Designing a minibinder against a tetracyclin repressor-like domain

A tryptophan on a loop, beside a mostly helical surface, is the landmark of this site on the tetracyclin repressor-like C-terminal domain-containing protein from Streptomycetaceae. Nothing here has been tested at the bench: all structures and effects on binding are computed.

Target sequence: MGYPFQSADRSRTLWDPALSVGQTYVALARKVGEQYGLPTGLTENERLGGSDVDLTVFQQFTQGVYDRYCSTNNFVLHGLLRGLLLTSIVILEKGGGSVARNHQWEGGLLDDLDAYVRAMWTD

Starting binder, 64 residues: DESIAAALFRFFDFLLKTKEGQRLFDDDFDDEDGTGETRELRANFSRFRSFLFSDDFDAFLRSA

That tryptophan, target Trp15, meets binder helices 1 and 2. Helix 1 also runs past target Gly79 and Gly83 and reaches the charged Arg82 and Asp112. Helices 3 and 4 cover the target helix bearing Thr24, Leu28 and Lys31, and helix 4 extends to target Val76 and Leu80. Each mutant is made from the parent, the best binder design so far, which changes only when a mutant outperforms it.

Mutant 1. F9I replaces a helix 1 ring that rests on target Gly79 and Leu80. The mutant underperforms in silico. Ile9 keeps both partners, but contacts shift elsewhere, and binder Gln22 loses its backbone hydrogen bond to target Ala18. A branched side chain may fit over the glycine less well than a flat ring.

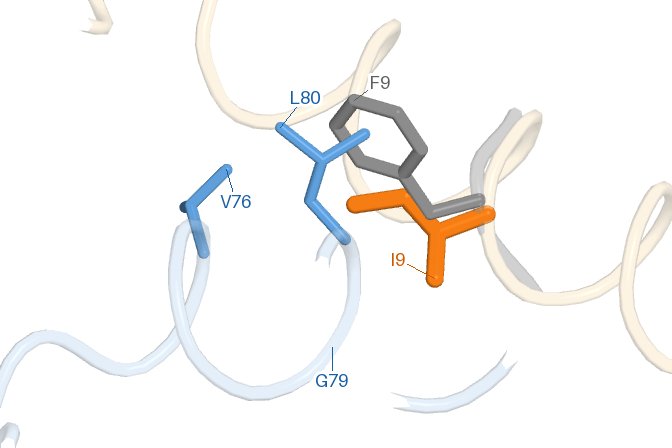
F9I with target Val76, Gly79 and Leu80, showing the old side chain in gray, the new one in orange and target residues in blue. Dashes in these pictures mark polar contacts in a single prediction; the text follows the consensus of the predictions, so the two can differ.

Mutant 2. F45Y+A64Q adds a hydroxyl to a helix 3 ring lying against target Ser20, Val21 and Thr24, and enlarges the last residue, which touches target Leu77. The pair is expected to hurt. The binder cannot be placed reliably, so the cause is unclear, though both mutations bring polar groups to nonpolar contacts.

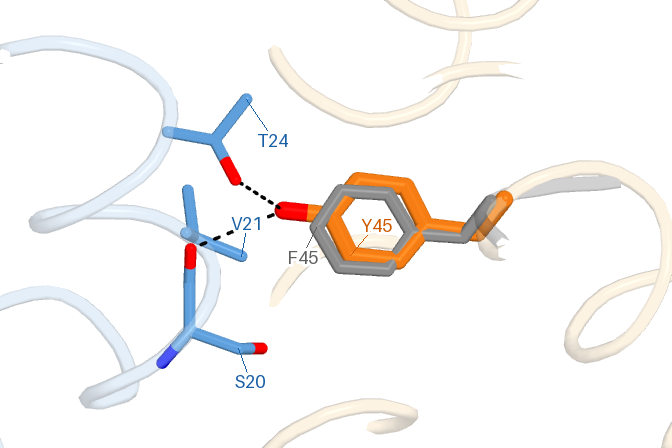
F45Y beside target Ser20, Val21 and Thr24.

Mutant 3. A6K+D58N puts a charge on helix 1, where alanine grazes target Val76, and neutralizes the helix 4 aspartate that forms a salt bridge with target Lys31. It underperforms badly in silico. No dependable binding geometry emerges. Asparagine cannot preserve the charge pair, a plausible cost, but the new lysine could also contribute.

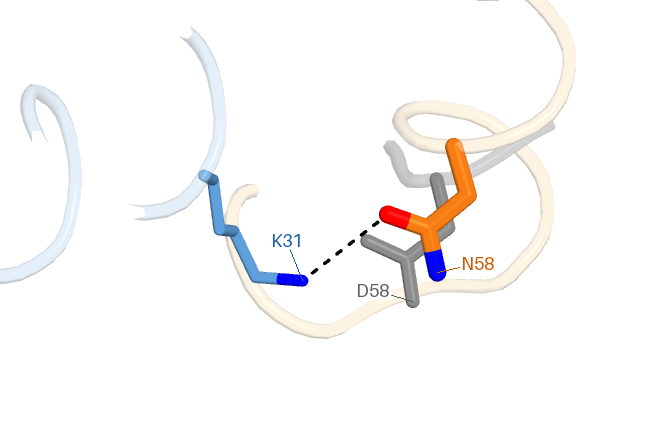
D58N beside target Lys31.

Mutant 4. F57V shrinks a helix 4 residue nestled among target Leu28, Lys31 and Leu80. This is expected to hurt. The modelled complex is uncertain, but valine is probably too short to bridge two target helices as the ring does.

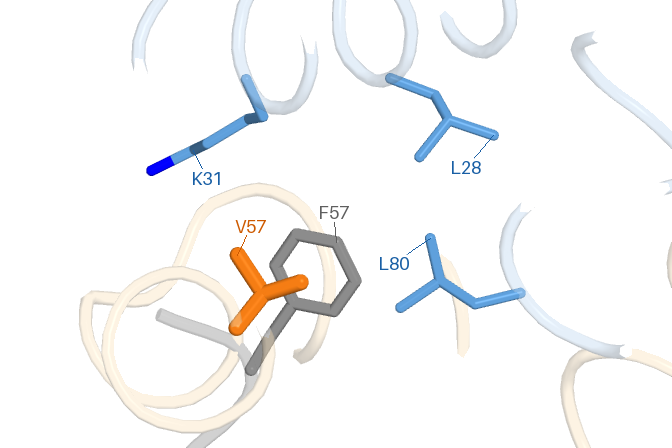
F57V among target Leu28, Lys31 and Leu80.

Mutant 5. D13Q+D26F removes two acids. On helix 1, Asp13 makes a salt bridge with target Arg82 and a hydrogen bond to Tyr116, while lying near the like-charged Asp112. Binder Asp26, in a loop, only brushes target Met1 and Ala18. In silico, the mutant underperforms by a wide margin. Its placement is unresolved. Losing the salt bridge may outweigh any relief from repulsion, although the added phenylalanine clouds that reading.

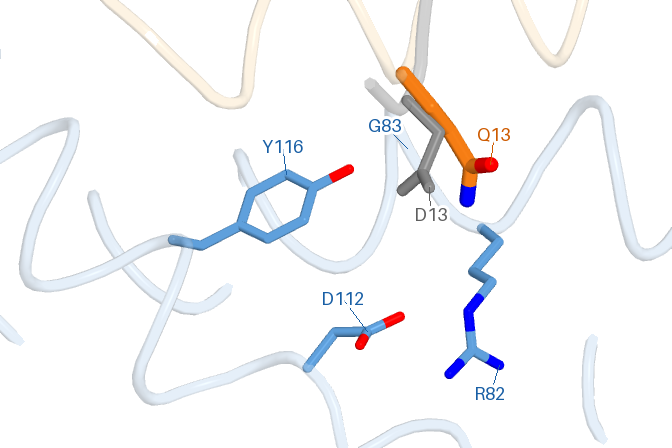
D13Q with target Arg82, Gly83, Asp112 and Tyr116.

Mutant 6. F60M trades a helix 4 ring, in contact with target Val76 and Leu80, for a flexible nonpolar chain. The mutant roughly matches the parent in silico and is not kept. Met60 retains only Val76, and binder Phe12 slips off target Thr24. The ring at position 60 seems dispensable.

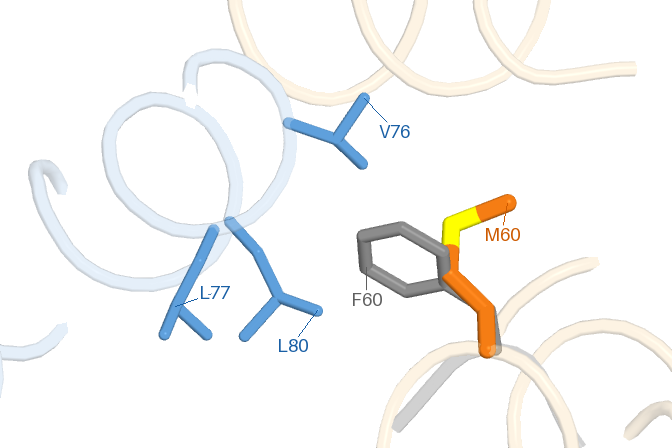
F60M near target Val76, Leu77 and Leu80.

Mutant 7. D13E+R49L lengthens the acid that engages target Arg82 and Tyr116, and replaces the helix 3 arginine that hydrogen-bonds to target Thr24. Together they are expected to hurt. There is no trustworthy structure to inspect. Glutamate may carry the charge too far out, leucine's side chain cannot hydrogen-bond, and either could account for the result.

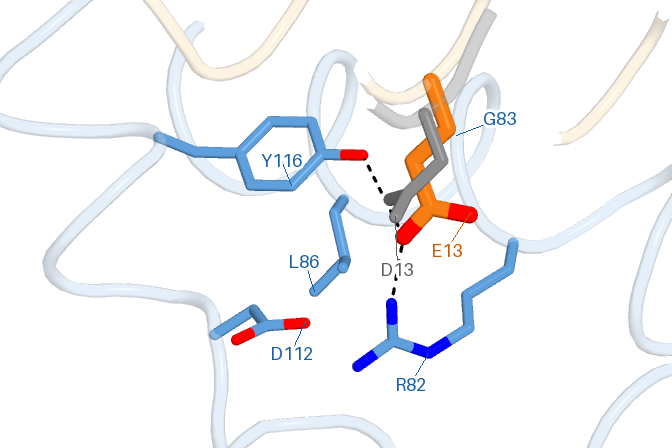
D13E with target Arg82, Gly83, Leu86, Asp112 and Tyr116.

Mutant 8. L61T alters the helix 4 leucine that leans on target Lys31, Val32 and Gln35. It underperforms the parent in silico. The new contacts cannot be read with confidence, but threonine, being shorter, more polar and less suited to a helix, likely fills this patch poorly.

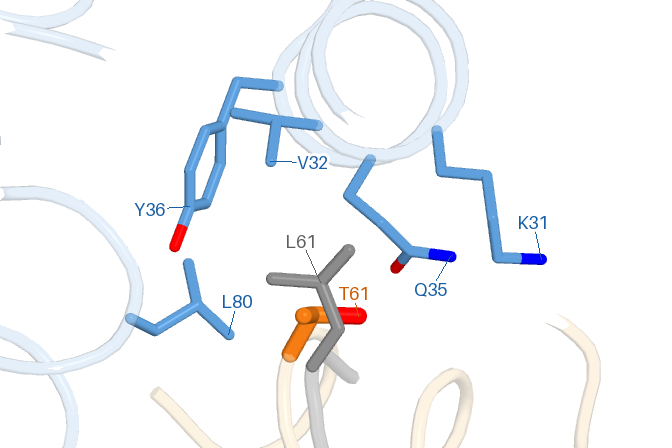
L61T among target Lys31, Val32, Gln35, Tyr36 and Leu80.

Mutant 9. Q22N shortens a helix 2 amide by one methylene. Gln22 hydrogen-bonds to target Trp15, lies against Trp15 and Ala119, and shares a backbone hydrogen bond with Ala18. The mutant strongly outperforms in silico and becomes the parent. Asn22 keeps both hydrogen bonds and the Ala119 contact, while giving up the packing against Trp15. No added contact at this position explains the gain; perhaps the shorter chain loses less freedom when it makes the same bond.

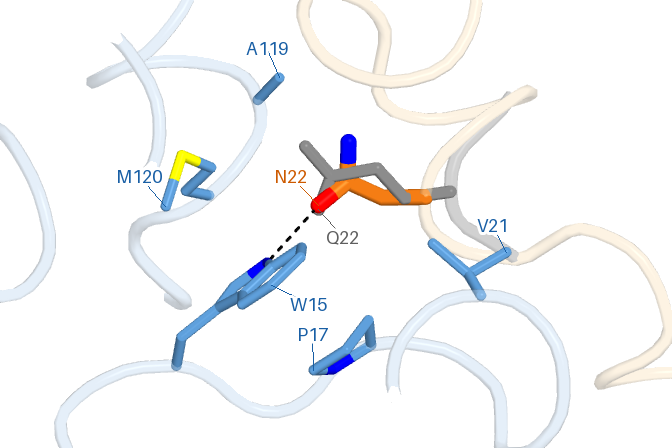
Q22N with target Trp15, Pro17, Val21, Ala119 and Met120.

Mutant 10. F53E puts an acid where a helix 3 ring covers target Ala27. Against the new parent, it is expected to hurt greatly. Glu53 merely skims target Lys31, forming no salt bridge, and binder Leu61 loses its contact with that lysine. A nearby opposite charge apparently cannot repay the lost nonpolar cover.

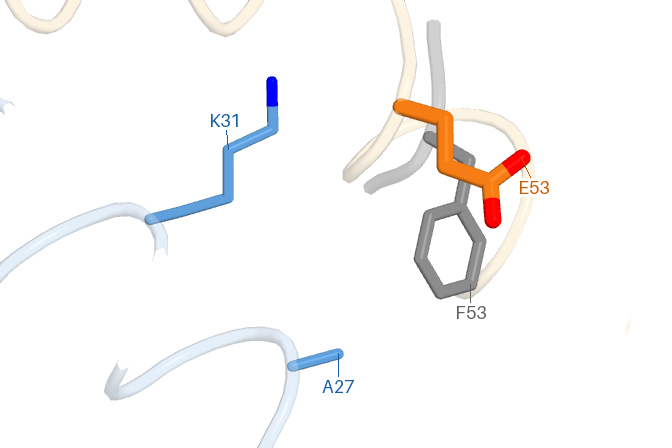
F53E beside target Ala27 and Lys31.

Mutant 11. K17I replaces a helix 1 lysine that pairs with target Asp112 and lies along Ala115 and Tyr116. The mutant heavily underperforms in silico. Its position on the target is uncertain. Isoleucine offers carbon but no charge, so the salt bridge probably matters, perhaps also by offsetting repulsion between binder Asp13 and target Asp112.

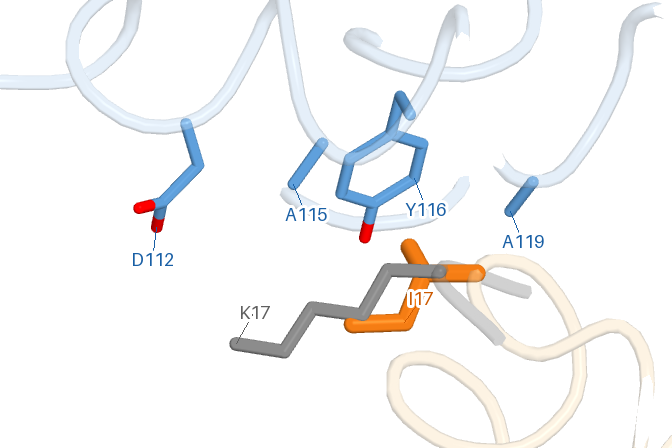
K17I with target Asp112, Ala115, Tyr116 and Ala119.

Mutant 12. F9V+K19Q changes the ring that now touches target Val76, Gly79 and Leu80, along with a helix 2 lysine that hydrogen-bonds to the backbone of target Arg118 and rests on Ala119. The combination is expected to hurt severely. Val9 misses Val76, Gln19 hardly reaches either partner, and binder Leu16 leaves target Gly83. Both losses may count, and the first agrees with F9I in suggesting a preference for the ring.

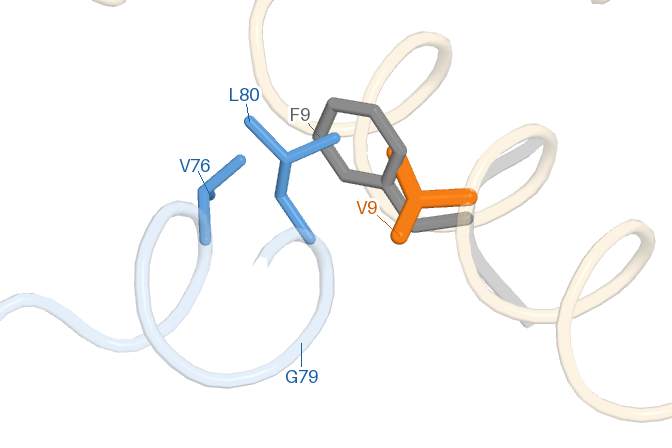
F9V beside target Val76, Gly79 and Leu80.

Mutant 13. L16N puts an amide in place of the helix 1 leucine seated among target Trp15, Gly83 and Tyr116. In silico it underperforms sharply. Asn16 touches target Tyr116 and Met120, and binder Asn22 loses its hydrogen bond to Trp15. A polar group seems ill suited to this largely nonpolar pocket and may unsettle its neighbours.

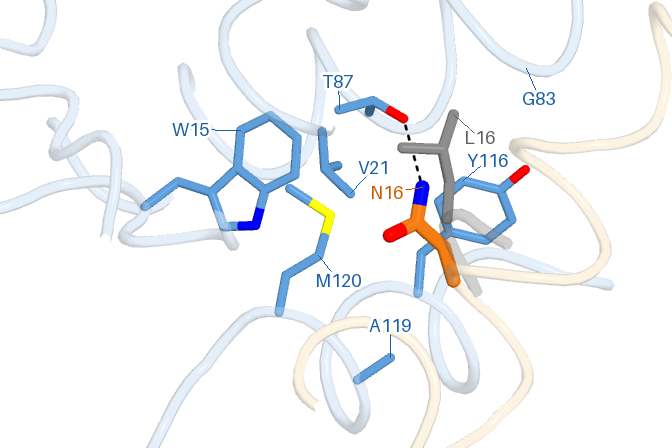
L16N with target Trp15, Val21, Gly83, Thr87, Tyr116, Ala119 and Met120.

Mutant 14. R49K+R62L exchanges the arginine that hydrogen-bonds to target Thr24 and another, on helix 4, that just reaches target Gln35. This is expected to hurt a great deal. Lys49 only brushes target Ser20 and Thr24, and Leu62 stays peripheral. Both mutants lacking Arg49 fare worse, which suggests that its reach and hydrogen bond matter, but neither isolates the position.

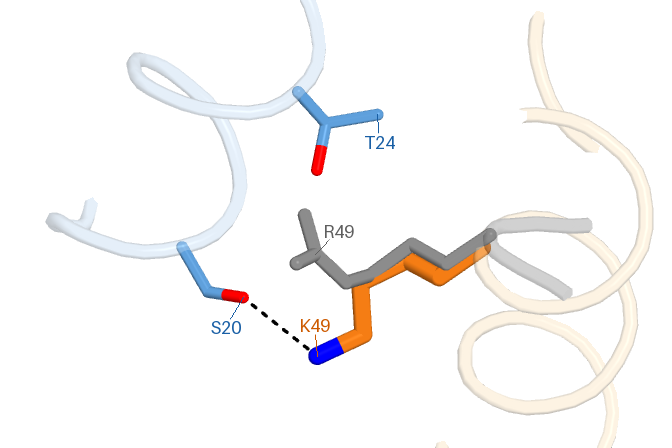
R49K beside target Ser20 and Thr24.

Mutant 15. L15W+L52E enlarges a helix 1 leucine at the edge of target Val21 and charges a helix 3 leucine that lies on target Leu28 and Lys31. The pair underperforms markedly in silico. The prediction settles on no clear arrangement. Burying an acid against Leu28 could be costly, and so could accommodating the bulky tryptophan.

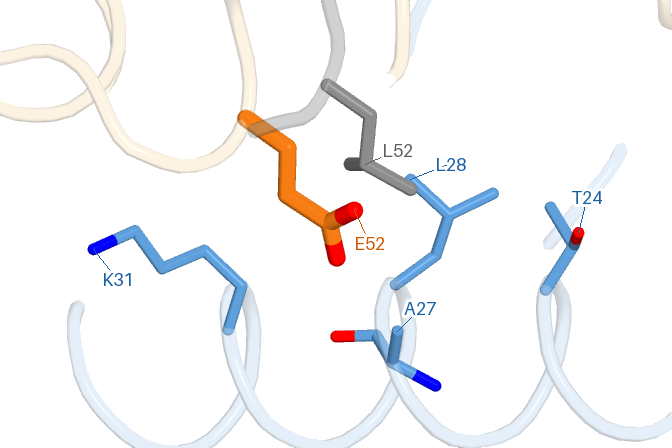
L52E with target Thr24, Ala27, Leu28 and Lys31.

Mutant 16. L16Y+L24Y replaces the leucine among target Trp15, Gly83 and Tyr116, and a loop leucine in faint contact with target Ala18 and Val21. The two are expected to hurt substantially. Tyr16 keeps Trp15 and Tyr116 and adds target Thr87, Ala119 and Met120, while Tyr24 finds no lasting partner. Binder Lys17 and Lys19, however, lose their packing against Tyr116 and Ala119 respectively. The larger ring may win its contacts by displacing its neighbours.

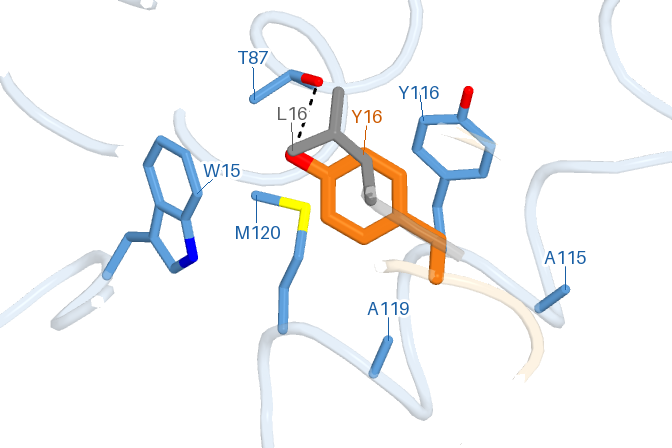
L16Y with target Trp15, Thr87, Ala115, Tyr116, Ala119 and Met120, the parent binder overlaid on the mutant's pose.

Mutant 17. A6L+F25A enlarges the helix 1 alanine that grazes target Val76 and trims a loop ring resting on target Ser20. The mutant outperforms in silico, so both mutations join Q22N in the parent. Leu6 reaches target Phe75, while Ala25 has no consistent target contact. The new nonpolar contact is a plausible source of the gain, but removing the loop ring may also help.

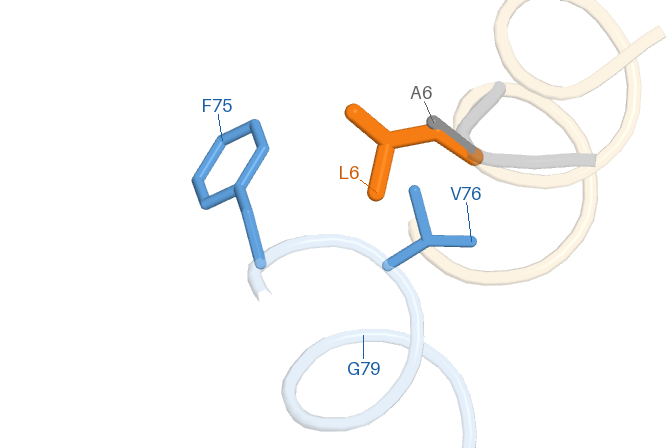
A6L near target Phe75, Val76 and Gly79.

Mutant 18. L16R+R23T swaps the leucine touching target Trp15, Gly83 and Tyr116 for arginine, and shortens a helix 2 residue that scarcely meets target Ala18. It greatly underperforms the new parent in silico. Arg16 touches only target Ala115, Thr23 has no stable partner, and binder Leu6 loses target Phe75. The long, charged chain probably cannot settle in the pocket, consistent with a preference for leucine's size and chemistry.

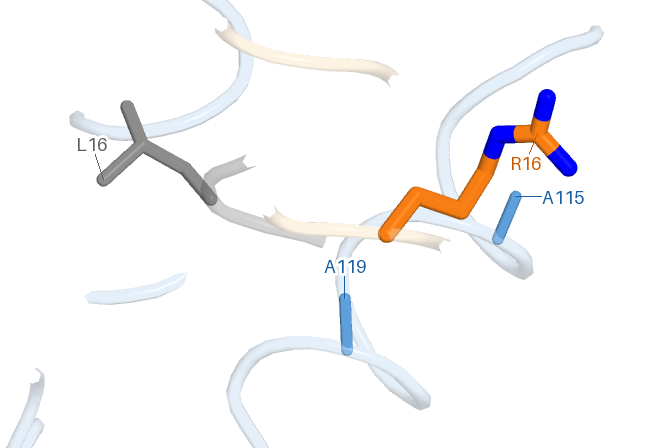
L16R with target Ala115 and Ala119, the parent binder overlaid on the mutant's pose.

Mutant 19. K19Q+L61K removes the lysine that engages target Arg118 and Ala119, and introduces one where leucine contacts target Lys31, Val32, Gln35 and Leu80. This is expected to hurt badly. The modelled placement is too doubtful to give contacts. A positive charge in a nonpolar patch beside target Lys31 is a likely liability, though the change at position 19 may share the cost.

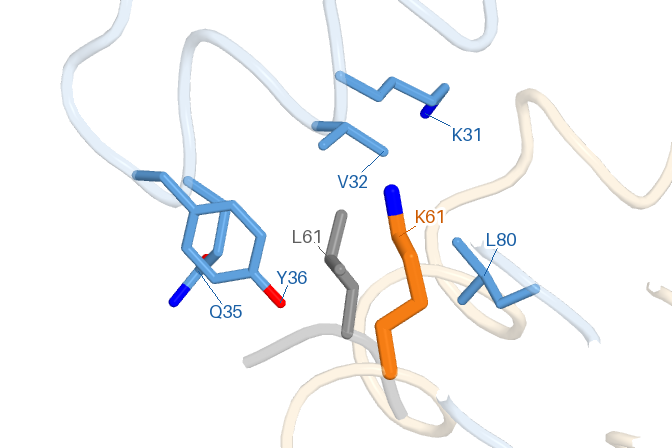
L61K with target Lys31, Val32, Gln35, Tyr36 and Leu80, the mutant overlaid on the parent's pose.

The best design overall is mutant 17, which carries A6L+Q22N+F25A. It far outperforms the starting binder in silico, and its interface is predicted with confidence.

Final sequence: DESIALALFRFFDFLLKTKEGNRLADDDFDDEDGTGETRELRANFSRFRSFLFSDDFDAFLRSA

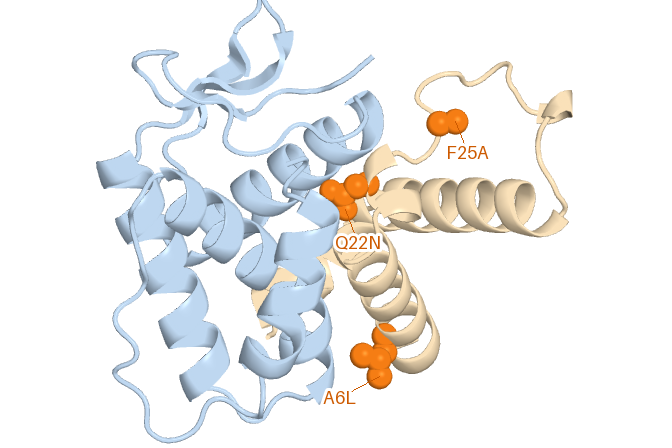
The final complex, with the target in pale blue, the binder in pale orange and side chains that differ from the start as orange spheres.

The predictions favor a binder with a broad nonpolar face and a few precisely placed polar groups. Around target Trp15, they favor leucine at binder position 16 and the short amide of asparagine at 22, the only gain traced to a single mutation. Along helix 1, they favor Phe9 over target Gly79 and Leu80, and possibly Leu6 against target Phe75, which is tested only together with Ala25. On helices 3 and 4, large hydrophobic side chains are preferred at 53, 57 and 61, and probably at 45 and 52, while position 60 accepts methionine.

Among polar contacts, the clearest predicted need is a positive charge at binder position 17, facing target Asp112. Paired mutations give weaker support for keeping binder Asp13 at target Arg82, Asp58 at target Lys31, Arg49 at target Thr24 and Lys19 at the backbone of target Arg118. The predictions disfavor polar or charged groups in the nonpolar patches, small branched replacements for the rings at 9 and 57, and probably extra bulk at 16.